An isoleucine next to the C-terminus of the target, a lipocalin-like domain-containing protein from Zobellia, marked the site where the starting nanobody's CDR2 rested. From there the site ran across a sheet of small, aromatic and acidic residues.

Target sequence: MTFGGTISANVLNDGVEKGNVVKPSESELLGSWEYSAENAPDKYKLGALSIFQENGENNVFVQLDEREILGEKVNLVGNTINFEVTLEGIAFTVKLTAKGEALTGTYTSADGTFEIKGARVKIM

Starting nanobody: EVQLVESGGGLVQPGRSLTLSCAASGFTVIGSNMGWYRQAPGKQRELVAAIGPAEIEYADSVKGRFTISRDNAKNSIYLQMNSLRPEDTALYYCAALHLVGSTMYWGQGTQVTVSS

Predicted starting complex, target first:
Amino acid sequence: MTFGGTISANVLNDGVEKGNVVKPSESELLGSWEYSAENAPDKYKLGALSIFQENGENNVFVQLDEREILGEKVNLVGNTINFEVTLEGIAFTVKLTAKGEALTGTYTSADGTFEIKGARVKIM
Amino acid sequence: EVQLVESGGGLVQPGRSLTLSCAASGFTVIGSNMGWYRQAPGKQRELVAAIGPAEIEYADSVKGRFTISRDNAKNSIYLQMNSLRPEDTALYYCAALHLVGSTMYWGQGTQVTVSS
């Protein structure tokens, strides 16, 4: 799956701020996370999450092996993010909360609600 | 197939500037963990600058002089190198970290030589 989204660099824009630029609030959720998902099939049990902003909108990639799956209906409030992912035609609702370097939450499908645990990954 | 192609290296005088570019293919740079490393003769490869989904990190030796950035429309990252010094002379590599499996992808490198 090819993602065609455009995002501005996260570095200071040449040190120049013009006009009425409003800086978005930063959340502890933004960044890279590794996770484990209770009771998930082996191929989905361990993976990574990329949570980022594009044009002021919050986005999530679920990173598995060679694939990135874009989260849908993303809602980030404070240090809690809710989103949906579809895997092999099955929809999952995910709710995650960050506290420092830890990520906790659940995913929900027709089969029930199960735990997700994760940890922040330092960039390179 | 993941590919990283660096460009923009060259020979420059101390105090001058250079911009390095890294065009990525086979993945999207948005939301990715990428960076620039360099290797001088006889030294180990070292991190210069890294850019992630929400974070940027610089080696202490380049803070205030180098700036990493990302252009999602061109699927590229850049390194703006200002106030270049002879000790910045090195082969500069673009790198991408794929978190699942902890795989590093490397470009072929572009030479930067800072000399009178």
């Amino acid at each position: 799956m090819t993602f065609g989204g455009t995002i501005s660099a996260n570095v200071l824009n040449d040190g120049v701020e013009k006009g009425n630029v409003v800086k978005p609030s930063e959340s502890e959720l933004l960044g890279s996370w590794e996770y484990s998902a209770e009771n998930a099939p082996d191929k989905y049990k361990l993976g990574a999450l990329s949570i980022f902003q594009e044009n002021g909108e919050n986005n999530v990639f679920v990173q598995l092996d060679e694939r990135e799956i874009l989260g849908e209906k993303v809602n980030l409030v404070g240090n809690t993010i809710n989103f949906e992912v579809t895997l092999e035609g099955i929809a999952f609702t995910v709710k995650l909360t960050a506290k420092g370097e830890a990520l906790t939450g659940t995913y929900t499908s027709a089969d029930g609600t199960f735990e997700i645990k994760g940890a922040r990954v330092k960039i390179m | 197939e993941v590919q990283l192609v660096e460009s923009g290296g060259g020979l420059v005088q101390p105090g001058r500037s250079l911009t390095l570019s890294c065009a990525a293919s086979g993945f999207t740079v948005i939301g990715s963990n990428m960076g620039w490393y360099r290797q001088a003769p006889g030294k180990q490869r070292e991190l210069v600058a890294a850019i992630g989904p929400a974070e940027i990190e610089y080696a202490d030796s380049v803070k205030g002089r180098f700036t990493i950035s990302r252009d999602n429309a061109k699927n590229s990252i850049y390194l703006q190198m200002n106030s270049l010094r002879p000790e910045d002379t090195a082969l500069y590599y673009c790198a991408a970290l794929h978190l699942v499996g902890s795989t590093m992808y490397w470009g072929q490198g572009t030479q930067v030589t800072v000399s009178s």

Every structure and effect described here was computed, and none was measured. Numbering is sequential along each chain and follows no antibody scheme. The starting nanobody served as the current lead until a variant outranked it.

## Step 1: positions 33 and 96

Asn33→Tyr + Ala96→Leu replaced a CDR1 residue hydrogen-bonded to target Ser32 and a CDR3 residue with no lasting contact. The pair was predicted to be damaging and was dropped. Tyr33 kept the bond and lay against target Ser32 and Ile123, but the binder shifted and its Ala50 and Glu55 left Ile123. Leu96 gained no contact. The added bulk may have displaced CDR2, though neither mutation could be singled out.

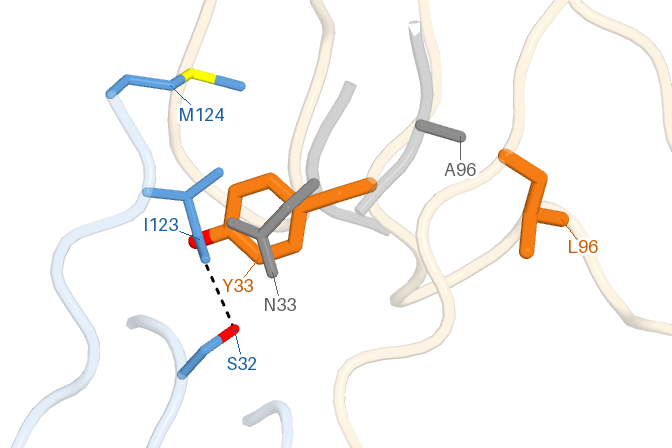
Asn33→Tyr + Ala96→Leu, with old side chains in gray, new ones in orange, and target Ser32, Ile123 and Met124 in blue. Dashes in these pictures mark polar contacts in a single prediction; a bond that most other predictions lack is treated as absent in the text.

## Step 2: positions 31 and 53

Before Gly31→Gln + Pro53→Val, the binder's glycine made a backbone hydrogen bond to target Ser50, and its proline touched target Gly31. The mutations were predicted to be tolerated, leaving the current lead unchanged. In a shifted pose, Gln31 bonded to target Gln63 and Glu68 instead, and Val53 added target Ser50 and Phe52, while binder Leu99 lost target Val121. Gains and losses apparently balanced.

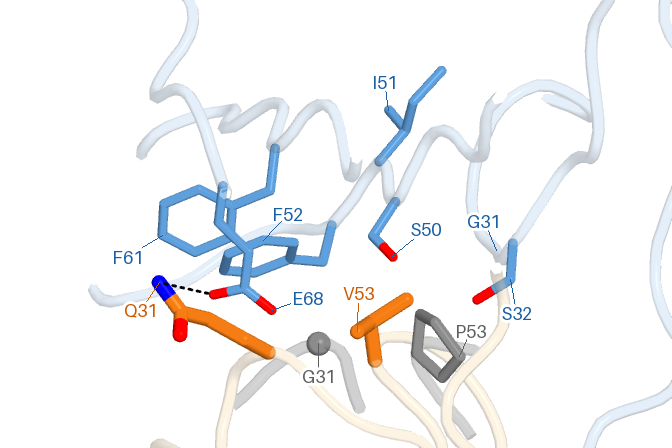
Gly31→Gln + Pro53→Val with target Gly31, Ser50, Phe52 and Glu68.

## Step 3: positions 31 and 95

Gly31→Asn + Ala95→Trp altered the glycine bonded to target Ser50 and an alanine that grazed target Met124. This was predicted to be severely damaging and was discarded. No reliable pose emerged, so contacts could not explain the result, although tryptophan may have been too large for the alanine's place.

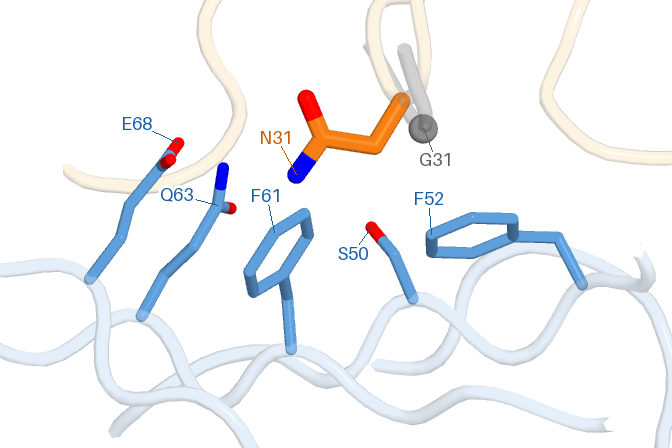
Gly31→Asn with target Ser50, Phe52, Phe61, Gln63 and Glu68.

## Step 4: positions 30 and 33

Ile30→Met + Asn33→Tyr replaced the isoleucine lying on target Phe52, Glu54 and Phe61, along with the asparagine bonded to target Ser32. The predicted effect was neutral, and neither was kept. Met30 touched target Phe52 and Asn59, while Tyr33 held Ser32 and reached target Ile123 and Met124. As the binder moved, CDR3 gained contacts and CDR2 lost some, probably an even trade.

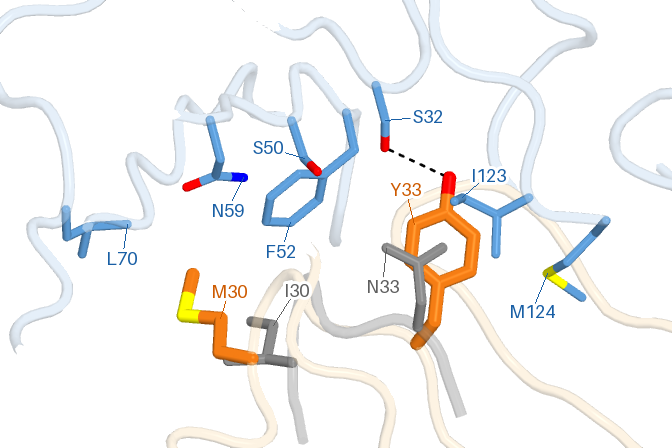
Ile30→Met + Asn33→Tyr with target Ser32, Phe52, Asn59, Ile123 and Met124.

## Step 5: positions 96 and 98

In Ala96→Met + His98→Tyr, the alanine had no persistent partner, and the histidine bonded to the backbone of target Asp65. Though predicted to be tolerated, the pair did not displace the current lead. Met96 found no partner either, and Tyr98 exchanged the bond for packing against target Gln63. That packing may have offset a shift that took binder Ile30 off target Phe61 and binder Val100 off target Leu64 and Asp65.

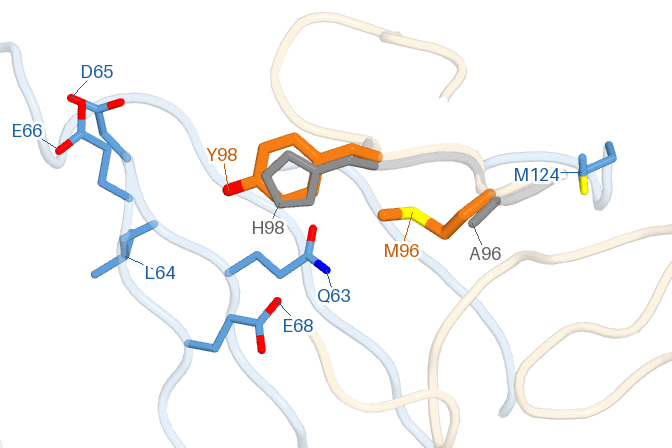
Ala96→Met + His98→Tyr with target Gln63, Leu64, Asp65 and Met124.

## Step 6: positions 54 and 97

Ala54→Leu + Leu97→Val changed an alanine resting on target Leu30 and a leucine just within reach of target Met124. The variant was set aside, as the change was predicted to be damaging. Leu54 stayed on Leu30 and Val97 settled against Met124, but the pose moved and binder Val100 lost target Leu64 and Asp65. The cost thus seemed to arise away from the mutated residues.

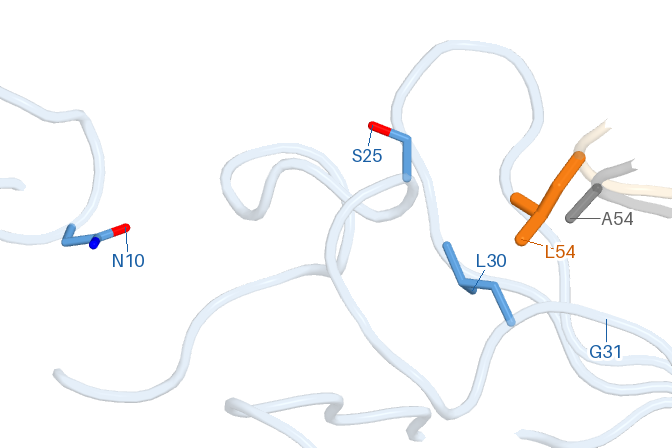
Ala54→Leu with target Asn10, Ser25, Leu30 and Gly31.

## Step 7: positions 28 and 30

Thr28→Ile + Ile30→Arg involved a CDR1 threonine without regular contacts and the isoleucine on target Phe52, Glu54 and Phe61. Predicted to be advantageous, both mutations entered the current lead. Arg30 retained those partners and formed a salt bridge with Glu54, Ile28 met target Phe61 and Glu68, and the adjusted pose brought binder Val100 onto target Gln63. Arginine plausibly suited this patch because its long chain can lie on aromatic rings while its tip pairs with an acid. The new packing of Ile28 may have helped as well.

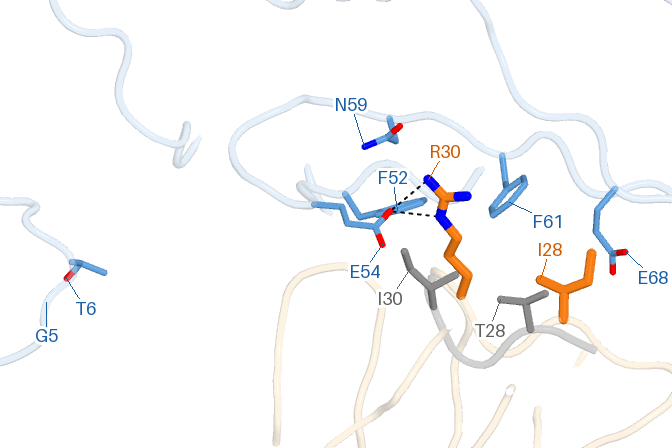
Thr28→Ile + Ile30→Arg with target Phe52, Glu54, Phe61 and Glu68.

## Step 8: positions 28 and 30

Ile28→Val + Arg30→Asp shortened the residue on target Phe61 and Glu68 and reversed the charge paired with target Glu54. The prediction was a damaging effect, so Ile28 and Arg30 stayed. Val28 reached only Phe61, and Asp30 packed only against target Phe52, with its negative charge close to Glu54. Repulsion and reduced packing probably both contributed.

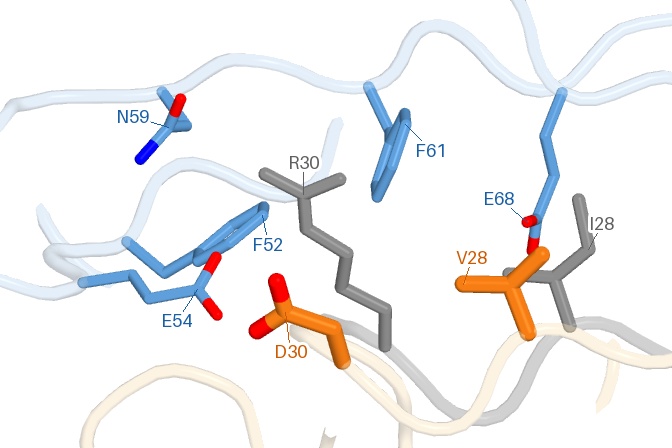
Ile28→Val + Arg30→Asp with target Phe52, Glu54, Phe61 and Glu68.

## Step 9: positions 30 and 54

Arg30→Ile + Ala54→Asn restored the original residue opposite target Glu54 and made the alanine on target Leu30 polar. Together they were predicted to be highly damaging and went no further. In an altered pose, Ile30 still touched target Phe52 and Glu54 but lacked the salt bridge and the Phe61 contact. Asn54 remained on Leu30. The missing charge pair was a likely cause, perhaps compounded by an amide facing a hydrophobic residue.

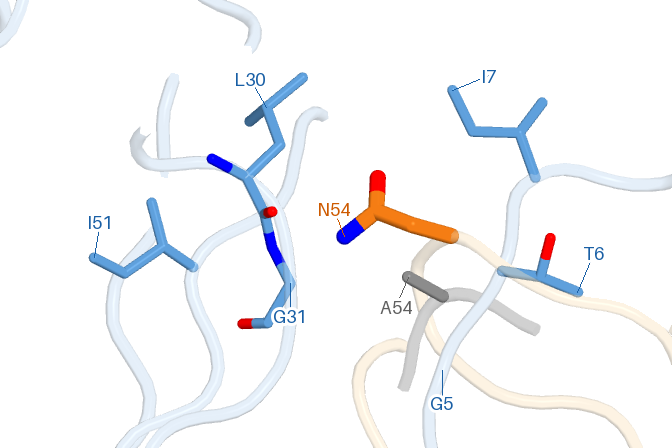
Ala54→Asn with target Leu30, Gly31 and Ile51.

## Step 10: positions 30 and 53

Arg30→Tyr + Pro53→Asn exchanged the arginine bridged to target Glu54 and the proline then lying on target Gly31 and Ser50. The current lead stood, with this pair predicted to be severely damaging. The variant could not be placed with confidence, so no contacts explained it. Chemically, tyrosine could not supply a salt bridge, and losing proline may have loosened CDR2.

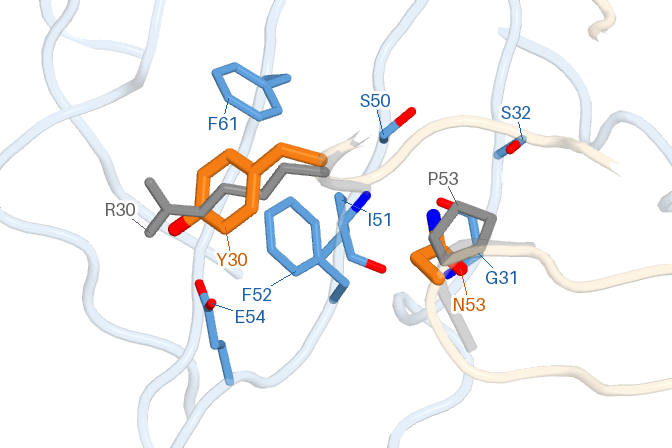
Arg30→Tyr + Pro53→Asn laid onto the earlier design's pose, with target Gly31, Ser50, Phe52, Glu54 and Phe61.

## Step 11: positions 53 and 57

Pro53→Leu + Glu57→Lys changed the proline on target Gly31 and Ser50 and a glutamate against target Ile123. These mutations were predicted to be damaging and were left behind. Leu53 added target Phe52, and Lys57 and binder Asn33 bonded to the backbone of target Met124. However, CDR1 lost its hydrogen bonds to target Ser50 and Ser32, and binder Ala54 left target Leu30. The new contacts apparently did not repay those losses.

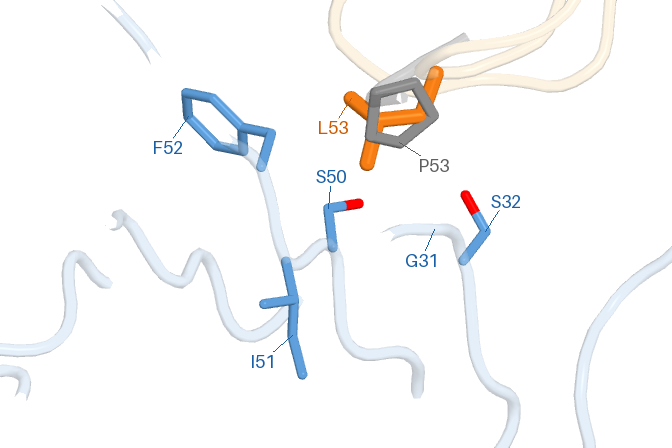
Pro53→Leu with target Gly31, Ser50 and Phe52.

## Step 12: position 51

Ile51→Phe enlarged a CDR2 residue that only brushed target Ile123. This mutation alone was predicted to be damaging, and isoleucine was retained. Phe51 engaged Ile123 no better, and binder Ala50, Glu55 and Glu57 all lost it, although binder Leu99 gained target Ser32. The ring probably disturbed the way CDR2 cradled Ile123.

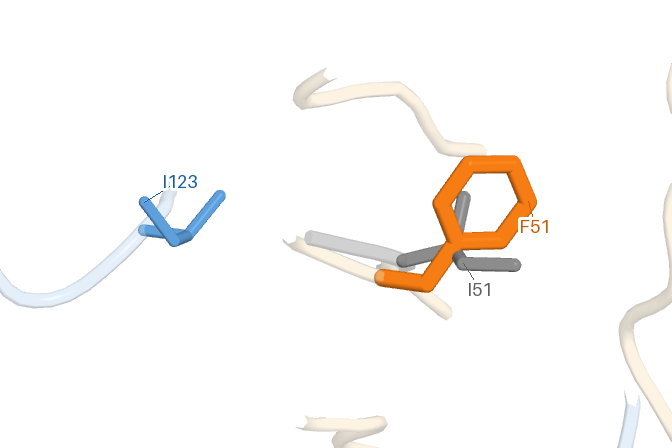
Ile51→Phe with target Ile123.

## Step 13: positions 57 and 104

Glu57→Trp + Met104→Leu replaced residues that rested on target Ile123 and Met124, respectively. The combination was predicted to be advantageous and was carried forward. In the new pose, Trp57 covered Met124, while Leu104 joined binder Asn33 and the framework's Tyr37 and Leu47 around target Phe3. Burying hydrophobic residues from both ends of the target chain was the likely benefit, though the two mutations were not tested apart.

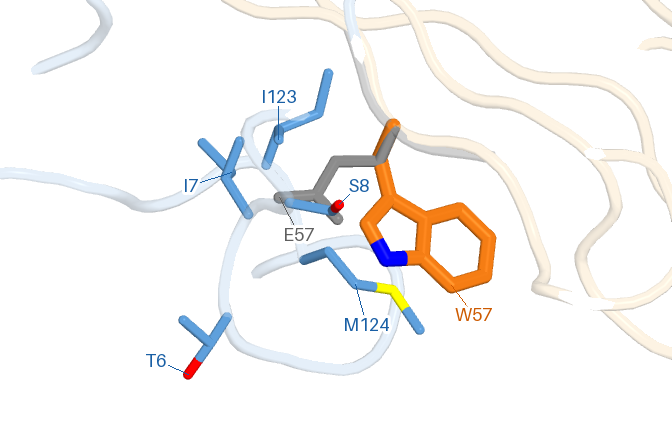
Glu57→Trp, with the old binder laid onto the new pose, beside target Ile7, Ile123 and Met124.

## Step 14: positions 99 and 100

Leu99→Ala + Val100→Gly trimmed CDR3, where the leucine touched target Ala48 and the valine touched target Gly47, Ala48, Gln63 and Asp65. Predicted to be damaging, the pair was not adopted. Ala99 moved to Gln63, and Gly100 scarcely reached Ala48. In the shifted complex, binder Asn33 traded target Ser32 and Phe3 for Ile123 and Met124, and binder Tyr37 also lost Phe3. The loop may have become too sparse and flexible to hold its place.

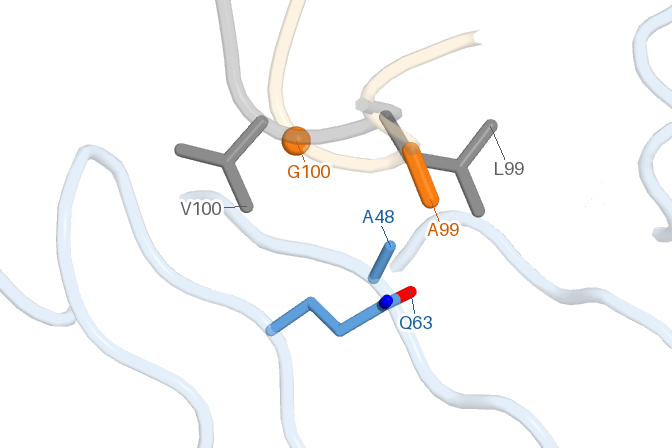
Leu99→Ala + Val100→Gly, with the old binder laid onto the new pose, beside target Ala48 and Gln63.

## Step 15: position 100

Val100→Ala reduced only the valine that lay on target Gly47, Ala48, Gln63 and Asp65. It was predicted to be advantageous and joined the current lead. Ala100 made a backbone hydrogen bond to target Gln63 and packed against Gln63 and Leu64. Binder His98 gained a bond to the Leu64 backbone and contact with Asp65. A methyl group probably let the loop approach closely enough for these bonds while keeping some packing that glycine could not offer.

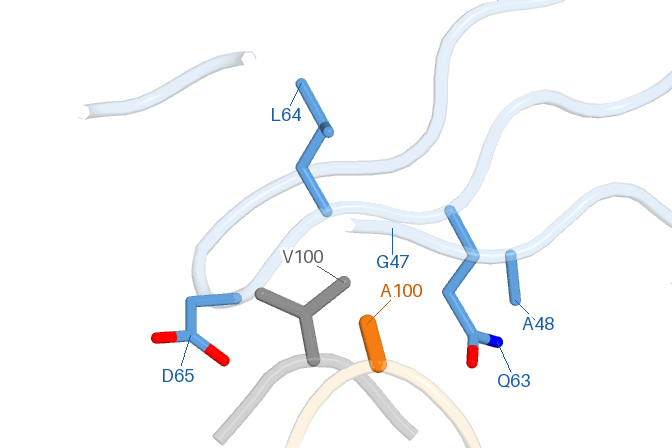
Val100→Ala with target Gly47, Ala48, Gln63, Leu64 and Asp65.

## Step 16: position 33

Asn33→Asp put a negative charge on the residue that touched target Phe3 and bonded to target Ser32. Despite the similar shape, it was predicted to be severely damaging and was rejected. Asp33 kept the bond but lost Phe3. As the pose changed, binder Ala50 and Glu55 let go of target Ile123, and new contacts, including a salt bridge from Glu55 to target Lys122, did not compensate. A carboxylate was probably costly to shield from water in these hydrophobic surroundings.

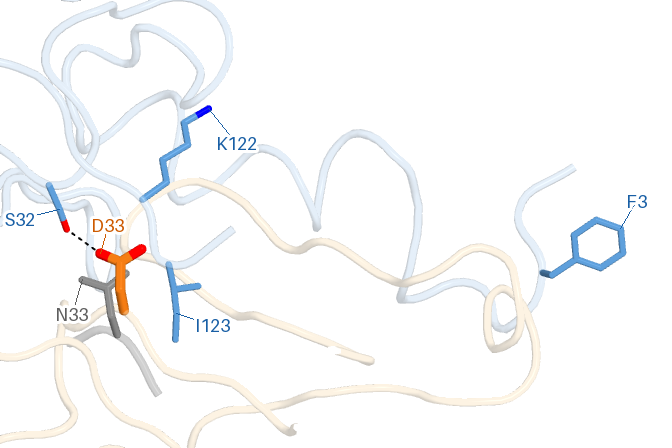
Asn33→Asp with target Phe3, Ser32, Lys122 and Ile123.

## The resulting design

The best design overall carried Thr28→Ile + Ile30→Arg + Glu57→Trp + Val100→Ala + Met104→Leu. It was predicted to be far better than the starting nanobody, and its interface was modelled with confidence.

Final nanobody: EVQLVESGGGLVQPGRSLTLSCAASGFIVRGSNMGWYRQAPGKQRELVAAIGPAEIWYADSVKGRFTISRDNAKNSIYLQMNSLRPEDTALYYCAALHLAGSTLYWGQGTQVTVSS

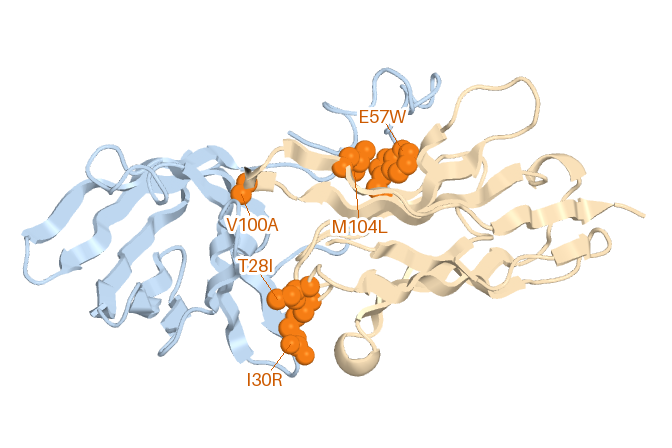
The whole final complex, with the target in pale blue, the binder in pale orange, and side chains that differ from the start as orange spheres.

## What the predictions favored

In CDR1, the predictions favored a long, positive side chain at position 30, with arginine spanning target Phe52 and Phe61 and pairing with Glu54, alongside hydrophobic Ile28. Binder Gly31 and neutral Asn33 supplied hydrogen bonds to target Ser50 and Ser32.

The target's termini favored hydrophobic cover: binder Trp57 and Leu47 on target Met124, and binder Tyr37, Ala50, Leu97 and Leu104 around target Phe3. Binder Ala50 and Glu55 held target Ile123. In CDR3, the preferred arrangement kept Leu99 against target Ala48 and Val121, with a small alanine at 100 and His98 hydrogen-bonding to target Gln63 and Leu64, respectively.

The clearest things to avoid, each tested alone, were aspartate at binder position 33 and phenylalanine at 51. Paired mutations argued less directly against replacing Arg30, enlarging Ala54, or stripping positions 99 and 100 together. Extra contacts generally brought no predicted benefit when they drew CDR2 away from target Ile123 or CDR3 away from target Leu64 and Asp65.